# Designing a minibinder for an E. coli glycosyltransferase 2-like protein

The target is the Glycosyltransferase 2-like prokaryotic type domain-containing protein from Escherichia coli.

Target sequence: MLTIITPVHCTSRNDYLYQRTKYFIENSYIDSKIERIIVDFGSLDSIMEEFKTLSKNKGIEFYSLGLKGESFSIGLCRNYGVTKAKKEFITFQDVDLYAPQSIYKSILLRLSSSKEYNYIESVPCLYLSEDYTEEYKKKESWDDAHNDAYQNYQLKNTQVSRCMLLLRQ

Starting minibinder: MTRSKEVVSEDGEIRVRLSLIRNDDFVVISYDIIQDGFLYREALTFEAAKVSRAKLAEAIEVLTEEAAERAGFDSLGISPSDLLN

Here is the predicted structure of the unmutated complex.
């Protein structure tokens, strides 16, 4: 039903981006209706091989462009991922965007009932404060962080962004 | 369970629908703007076991205001009670 395309580019194991990308791959929500595609731009070879192995263990499709030393282009990764996408709907999800299983289940429900419309859906995200982010890094429970953010913040006073766009191919 | 309310523009060209969808896992508050065979949607999803009625009412108010602004309405005339009752 849905293809999720995720660009990755990590040149150092000492970067927080490495930890975040690894966490994203290891904790991805897996569903038979979701095709996940990771497109590596030009990560360090040992990091790229690690992400490829982690992806394979999760049933995630992995491609590497091998563009080392080039400026990271999310657009090139996304365009490549679209050429590999096999599902009716496409979205892009970056490694720093967390979503609990209820988000994916509700998306799948809405897409299954979308009829024959030319379909555009914007999935909003909430930005966490620095203090709140640090608390949940220590707990290592992002499901709790998501639910608490929705319960503890007034929606009118919360910075909402449209981080994922769902499109019919 | 699904509850919804729809408002149509005076010329009939634009339809706006507010919906609440609930099951054992989640509650979704969403709006649709439907024009010329296109559907634009935005939705907020809550875990059913943890969300309060007050938070759902807030989400309905926020999304109703956003839907009206995006569709070019002064107001949709939709309140939380239309979807929560």
């Amino acid at each position: 039903m849905l293809t999720i395309i995720t660009p990755v580019h990590c040149t150092s194991r000492n970067d927080y981006l490495y930890q975040r990308t690894k966490y994203f791959i290891e904790n991805s929500y897996i569903d038979s209706k979701i095709e996940r595609i990771i497109v590596d731009f030009g990560s360090l070879d040992s990091i790229m091989e690690e992400f490829k192995t982690l992806s394979k263990n999760k049933g995630i499709e992995f491609y590497s462009l091998g563009l080392k030393g080039e400026s990271f282009s999310i657009g090139l990764c996304r365009n490549y991922g679209v050429t590999k996408a096999k599902k009716e709907f496409i979205t892009f999800q970056d490694v720093d965007l967390y979503a609990p299983q209820s988000i994916y289940k509700s998306i799948l429900l809405r897409l299954s009932s979308s009829k024959e419309y030319n379909y555009i859906e914007s999935v909003p995200c909430l930005y966490l404060s620095e203090d709140y982010t640090e608390e949940y890094k220590k707990k290592e429970s992002w499901d709790d962080a998501h639910n608490d953010a929705y319960q503890n913040y007034q929606l009118k006073n919360t910075q909402v962004s449209r981080c994922m766009l769902l499109l019919r191919q | 369970m699904t509850r919804s309310k729809e408002v149509v523009s005076e010329d009939g060209e634009i339809r706006v629908r507010l919906s609440l969808i609930r099951n054992d896992d989640f509650v979704v508050i969403s709006y649709d703007i439907i024009q010329d065979g296109f559907l634009y949607r935005e939705a907020l999803t809550f875990e059913a076991a943890k969300v309060s009625r007050a938070k759902l009412a807030e989400a309905i108010e926020v999304l109703t205001e956003e839907a009206a602004e995006r569709a070019g309405f002064d107001s949709l005339g939709i309140s939380p009670s239309d979807l929560l009752n």

All structures and binding changes here are a model's predictions for each variant, not measurements.

## Round 1: K55R

Is binding gained or reduced with K55R?

Neither; predicted binding is about unchanged. In the binder's first helix, Lys55 lies against target Tyr150 and Gln151 and hydrogen-bonds to the backbone of Tyr153. Arginine keeps the charge and the bond, which may be enough here, although it loses the packing and binder Glu58 leaves target Gln154. The starting design remains the parent.

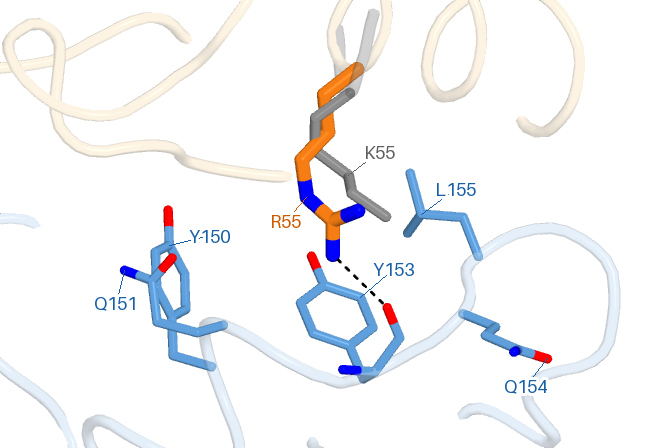
K55R near target Tyr150, Gln151 and Tyr153, with the old side chain gray, the new one orange and target residues blue. Only one of the repeated predictions is pictured each time, with dashes for its possible hydrogen bonds; some don't hold up in repeat predictions, and the text doesn't count them.

## Round 2: F38L+T45P+K55R

I'm tempted to drop F38L+T45P+K55R from the panel. Would that mean missing a better binder?

No, it is predicted to bind about the same. On the binder's fourth strand, Leu38 keeps phenylalanine's contact with target Asn118 and adds Ile120. Further along, Pro45 lacks threonine's hydroxyl and loses the bond to target Ser106, but touches Val123 as well as Ile103. Binder Ala43 gains a backbone bond to target Ser122, while binder Glu42 loses its salt bridge to target Arg162. The gains and losses may cancel, and the parent stays.

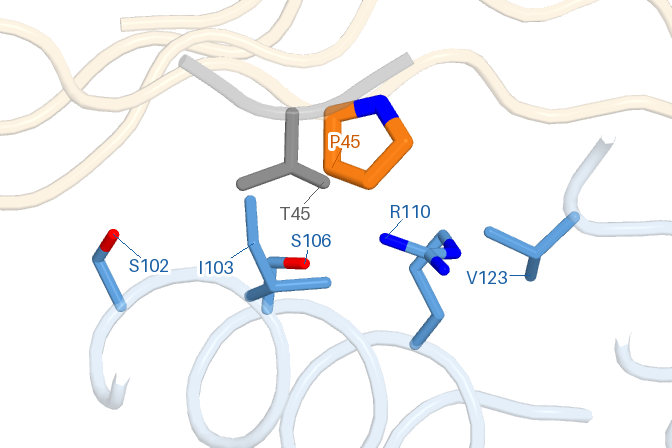
T45P beside target Ile103, Ser106 and Val123.

## Round 3: T45P+K55R+E66Q

Would ordering T45P+K55R+E66Q give me a better binder than I have now?

No, the model predicts an equivalent one. Pro45 and Arg55 behave as in round 2. In the binder's first helix, neutral Gln66 gives up glutamate's salt bridge to target Arg162, and binder Glu42 again loses its own. These charge pairs therefore seem dispensable, at least in this combination. Nothing is carried forward.

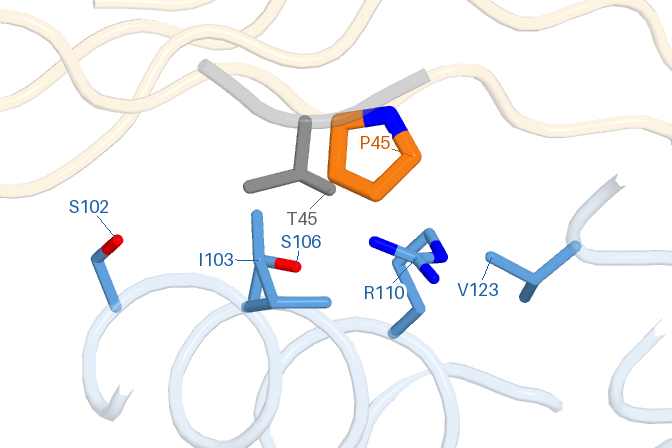
T45P with target Ser102, Ile103, Ser106 and Val123.

## Round 4: F26A+F38E+L39G

Does F26A+F38E+L39G favour or disfavour binding to the target?

It strongly disfavours predicted binding, and the model cannot place the binder reliably. In the parent, Phe26 on the third strand covers target Lys105, Ser106 and Leu109, and Phe38 meets target Asn118. Binder Leu39 nestles against target Tyr117 and Tyr119 while its backbone pairs with Asn118 and Ile120. All three substitutions remove hydrophobic surface, and flexible glycine may also loosen the strand pairing, but their effects cannot be separated.

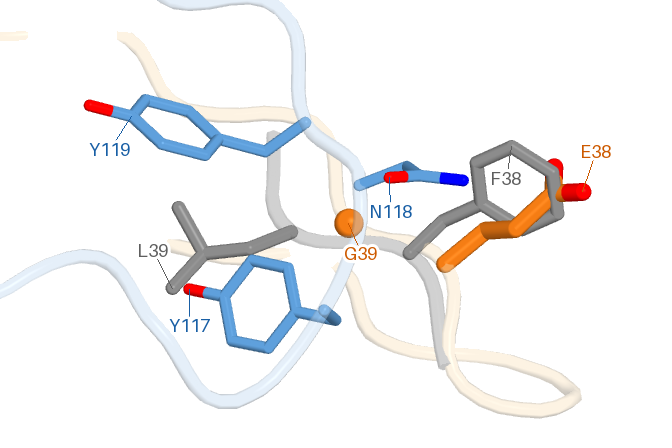
L39G and F38E near target Tyr117, Asn118 and Tyr119.

## Round 5: F26A+E42Y+K50I

What is the impact of F26A+E42Y+K50I on binding strength?

Predicted strength decreases, and no dependable bound arrangement emerges. Besides removing the Phe26 ring, this variant replaces binder Glu42, which touches target Pro124 and pairs with Arg162, and the binder's loop residue Lys50, which lies against target Asn147. Sharing F26A with round 4 makes the missing ring a suspect, though it is never tested alone.

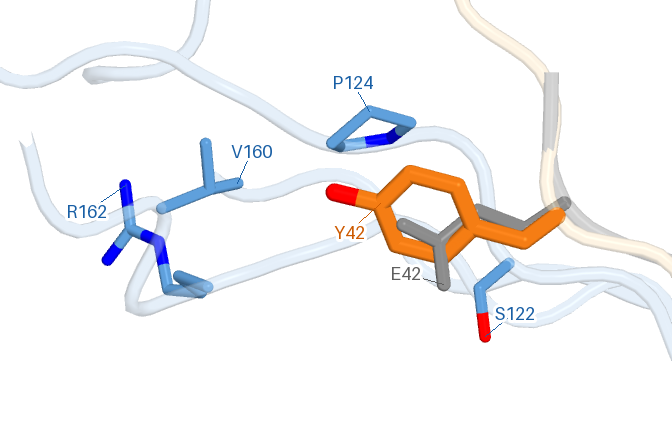
E42Y near target Ser122, Pro124 and Arg162.

## Round 6: L39V+Y40E+E61Y

Is binding gained or reduced with L39V+Y40E+E61Y?

Greatly reduced, the model predicts, and the binder's position becomes uncertain. Valine shortens the side chain that reaches target Tyr117 and Tyr119. Glutamate puts a charge where binder Tyr40 rests on target Ile120 and Ser122. Helical Glu61 only grazes target Lys156 in the parent, so the strand substitutions are the likelier causes.

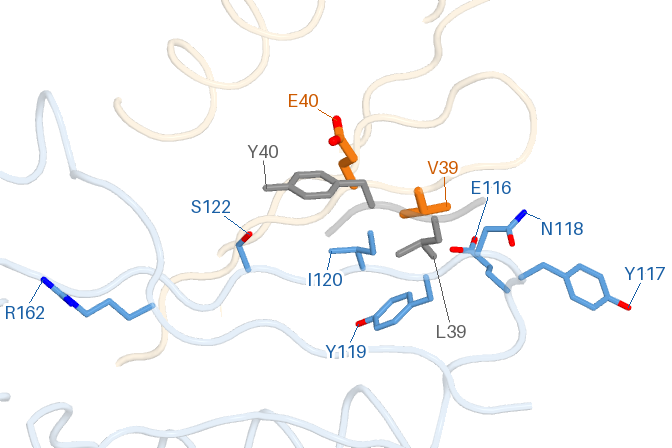
L39V and Y40E near target Tyr117, Tyr119, Ile120 and Ser122.

## Round 7: D25E+E42R+A43S

I'm tempted to drop D25E+E42R+A43S. Would I miss a better binder?

Yes, keep it; it is predicted to bind better. In a binder loop, the longer Glu25 retains aspartate's salt bridge to target Lys105 and adds packing against it. On the fourth strand, Arg42 trades the salt bridge with target Arg162 for a hydrogen bond to Ser122, while still touching Pro124.

Where binder Ala43 simply touches target Arg110, serine hydrogen-bonds to Arg110 and Glu121, and its backbone pairs with Ser122. This polar network plausibly outweighs the lost Arg162 bridges from binder positions 42 and 66, though no single substitution can be credited. The variant becomes the parent.

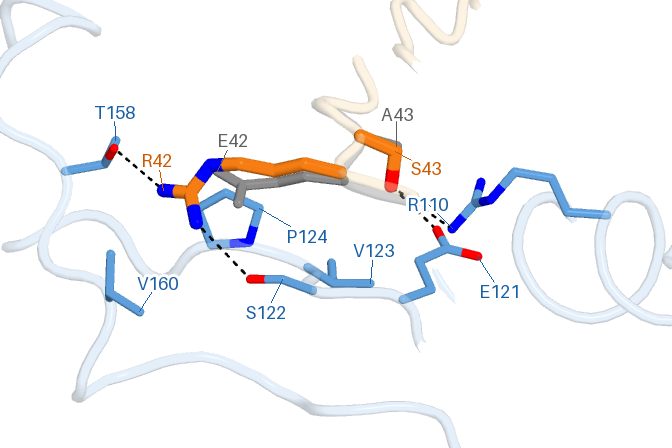
A43S and E42R among target Arg110, Glu121, Ser122 and Pro124.

## Round 8: K55W

Would ordering K55W give me a better binder?

No, a worse one is predicted. In this parent, binder Lys55 lies against target Leu155. Tryptophan meets Tyr150, Gln151 and Tyr153 instead, and binder Glu58 loses its hydrogen bond to the target's Leu155 backbone. The bulky ring may disturb how the helix sits, so touching more residues need not help.

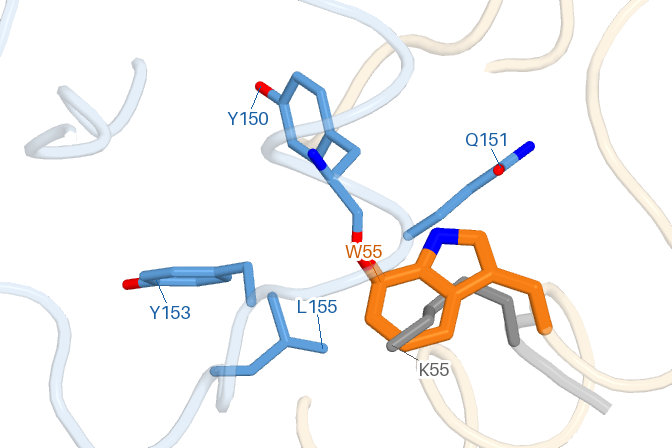
K55W near target Tyr150, Gln151, Tyr153 and Leu155.

## Round 9: L39I

Does L39I favour or disfavour binding?

It disfavours predicted binding and leaves the docking unresolved. Isoleucine is as large and hydrophobic as leucine, but branches next to the backbone, as valine does in round 6. The fit against target Tyr117 and Tyr119 probably depends on leucine's shape, so the parent keeps Leu39.

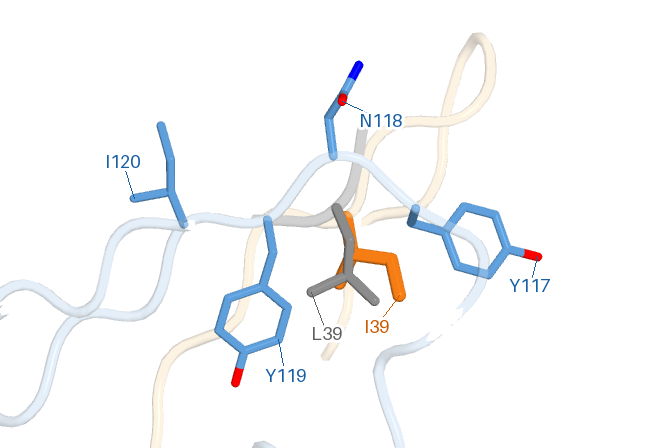
L39I beside target Tyr117, Asn118, Tyr119 and Ile120.

## Round 10: Y40F+E47D+K55R

How does Y40F+E47D+K55R affect binding strength?

Predicted strength decreases. Binder Phe40 preserves the contact with target Ile120. At the far end of that strand, Glu47 only brushes target Pro100 and Ser102, and the shorter aspartate only brushes Asn147. Arg55 bonds to the target backbone at Tyr150 and Tyr153, but binder Arg42 and Glu58 lose their hydrogen bonds to target Ser122 and Leu155, respectively. Those losses may explain the decline.

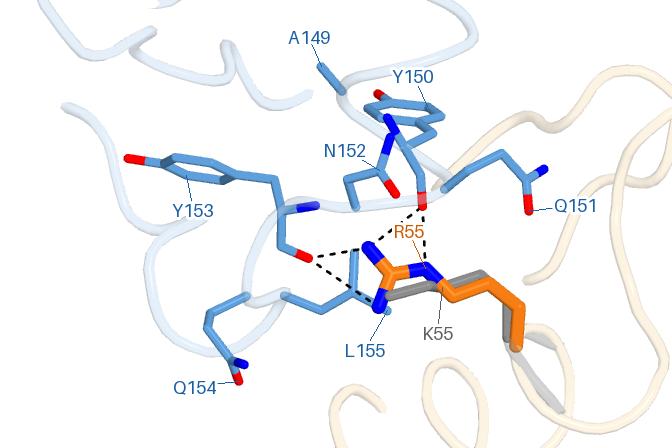
K55R near target Tyr150, Gln151, Tyr153 and Leu155.

## Round 11: I34Q+F38L+K55R

Is binding gained or reduced with I34Q+F38L+K55R?

Reduced, according to the prediction. On the binder's third strand, Gln34 keeps isoleucine's contact with target Tyr117 and adds a hydrogen bond, while Leu38 touches the same residues as phenylalanine. Arg55 again bonds to the target backbone, and Glu58 again loses its bond to target Leu155. That loss accompanies every change at position 55 in this parent and may matter, although K55R is neutral in the starting design.

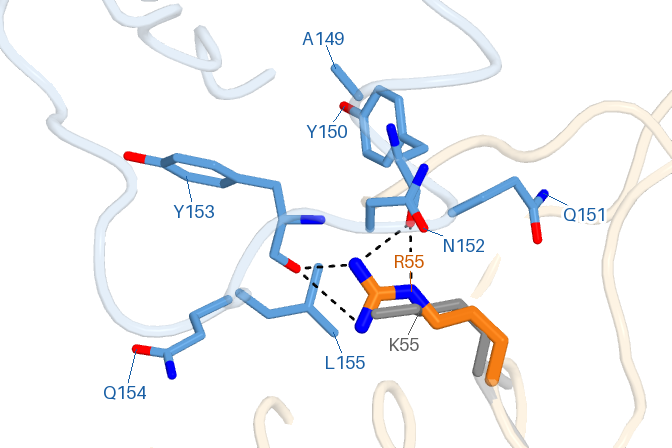
K55R with target Tyr150, Tyr153 and Leu155.

## Round 12: I34G+F38H+K50T

I'm tempted to leave out I34G+F38H+K50T. Would I miss a better binder?

No, drop it; predicted binding declines. Gly34 has no side chain to reach target Tyr117. His38 hydrogen-bonds to target Asn118 but loses Ile120, and Thr50 keeps a backbone bond to target Gln151 but loses Asn147. Binder Leu39 also leaves Tyr117, and binder Gly37 loses its backbone bond to Asn118, suggesting that this end of the strand pairing frays.

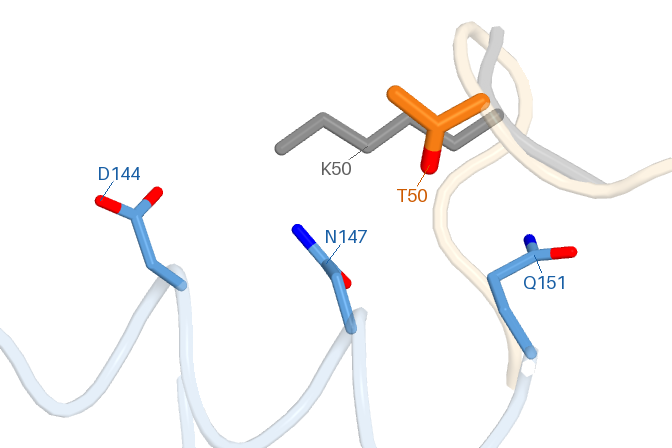
K50T near target Asp144, Asn147 and Gln151.

## Round 13: Y40F+K50Y+E66Q

Would ordering Y40F+K50Y+E66Q give me a better binder?

Yes, a better one is predicted. Binder Phe40 touches target Ser122 as well as Ile120. Tyr50 offers target Asn147 a flat ring in place of a flexible lysine, though the backbone bond to Gln151 goes. Neither glutamate nor glutamine at binder position 66 makes a lasting contact here, and binder Glu47 gains a hydrogen bond to target Ser102.

These modest changes do not clearly explain the gain. Only K50Y is new, but the other two have appeared only in different combinations, so credit remains unassigned. All three enter the parent.

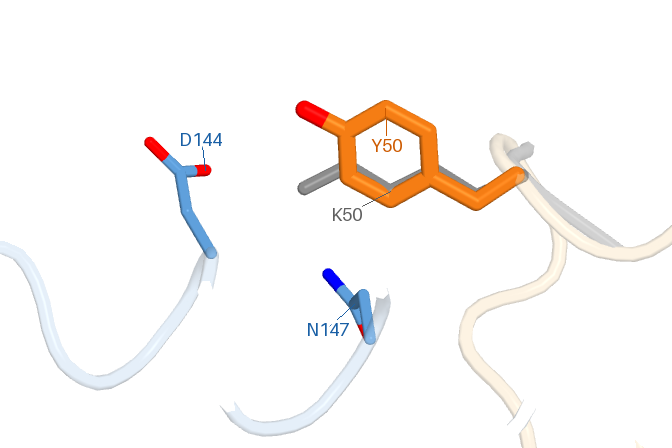
K50Y beside target Asp144 and Asn147.

## Round 14: F46S

Does F46S favour or disfavour binding?

It strongly favours predicted binding. Position 46, on the binder's fourth strand, touches target Tyr150 with either side chain, but serine brings new contacts around it. Binder Thr45 forms a backbone hydrogen bond to target His146, binder Glu47 bonds to target Asn147, and binder Val51 reaches Tyr150. The phenyl ring probably holds this segment away from the target helix, whereas a small residue lets it settle. This variant becomes the parent.

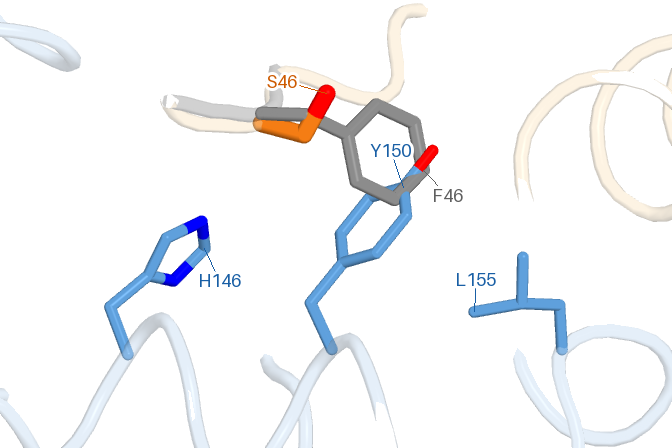
F46S near target His146, Tyr150 and Leu155.

## Round 15: R42L

What does R42L do to binding strength?

Predicted strength falls sharply. Leucine still touches target Ser122 and Pro124, but its side chain cannot make arginine's hydrogen bond to Ser122. Binder Glu47 also loses its bond to target Ser102. Binder Arg41 moves away from the like charge of target Arg110, evidently without compensating. Position 42 seems to need a polar partner as well as packing, so Arg42 stays.

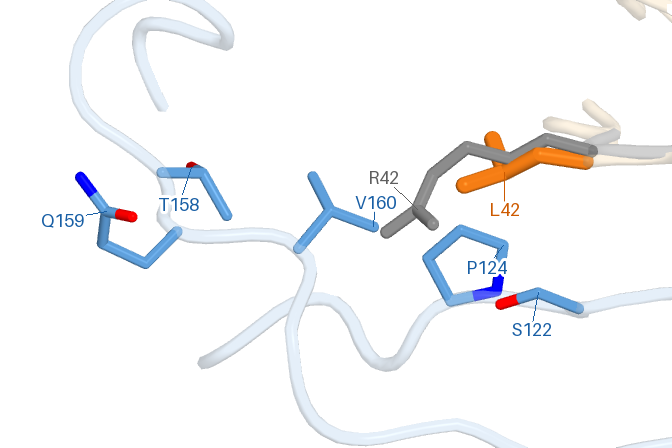
R42L near target Ser122, Pro124 and Thr158.

## Round 16: L56Y

Is binding gained or reduced with L56Y?

Greatly reduced in the prediction, with no trustworthy placement of the binder. Leu56, in the binder's first helix, hardly reaches target Tyr150, so its contacts do not explain the result. A larger ring might crowd the interface or upset the binder's own core. The parent is kept.

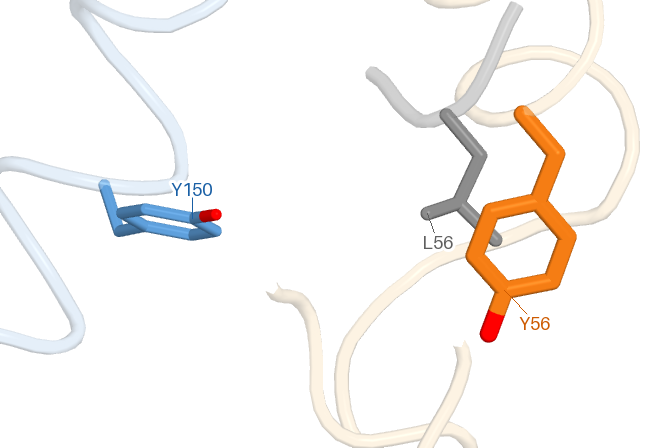
L56Y near target Tyr150.

## What the target wants

The best design comes from round 14 and carries D25E+Y40F+E42R+A43S+F46S+K50Y+E66Q. It is predicted to bind far better than the start, with a confidently modelled interface.

Final sequence: MTRSKEVVSEDGEIRVRLSLIRNDEFVVISYDIIQDGFLFRRSLTSEAAYVSRAKLAEAIEVLTEQAAERAGFDSLGISPSDLLN

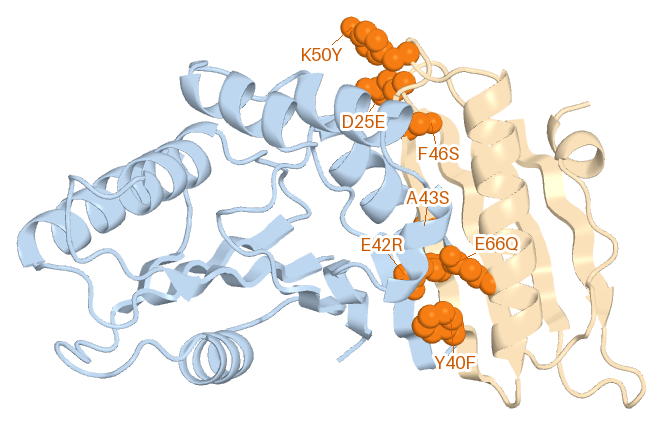
The final complex, with the target pale blue, the binder pale orange and side chains that differ from the start as orange spheres.

The predictions favour a binder strand, Gly37 to Ser43, whose backbone pairs with target Asn118, Ile120 and Ser122. They favour leucine at binder position 39 against target Tyr117 and Tyr119, and a hydrogen-bonding arginine at 42. Less certainly, they support an aromatic ring at 40 and a small hydroxyl side chain at 43, bonding to target Arg110 and Glu121. Binder Phe26 and Ile34 supply flanking hydrophobic contacts, and Glu25 pairs with target Lys105.

Near target His146, Asn147 and Tyr150, the model prefers a small residue at binder position 46 and accommodates tyrosine at 50. Binder Lys55, Glu58 and Val62 hold the helix against the target around Leu155, while salt bridges to target Arg162 appear optional.

The predictions argue against branching next to the backbone at 39, leucine at 42, bulky rings at 46, 55 or 56, and combinations that strip hydrophobic side chains from positions 26, 34 and 38 to 40.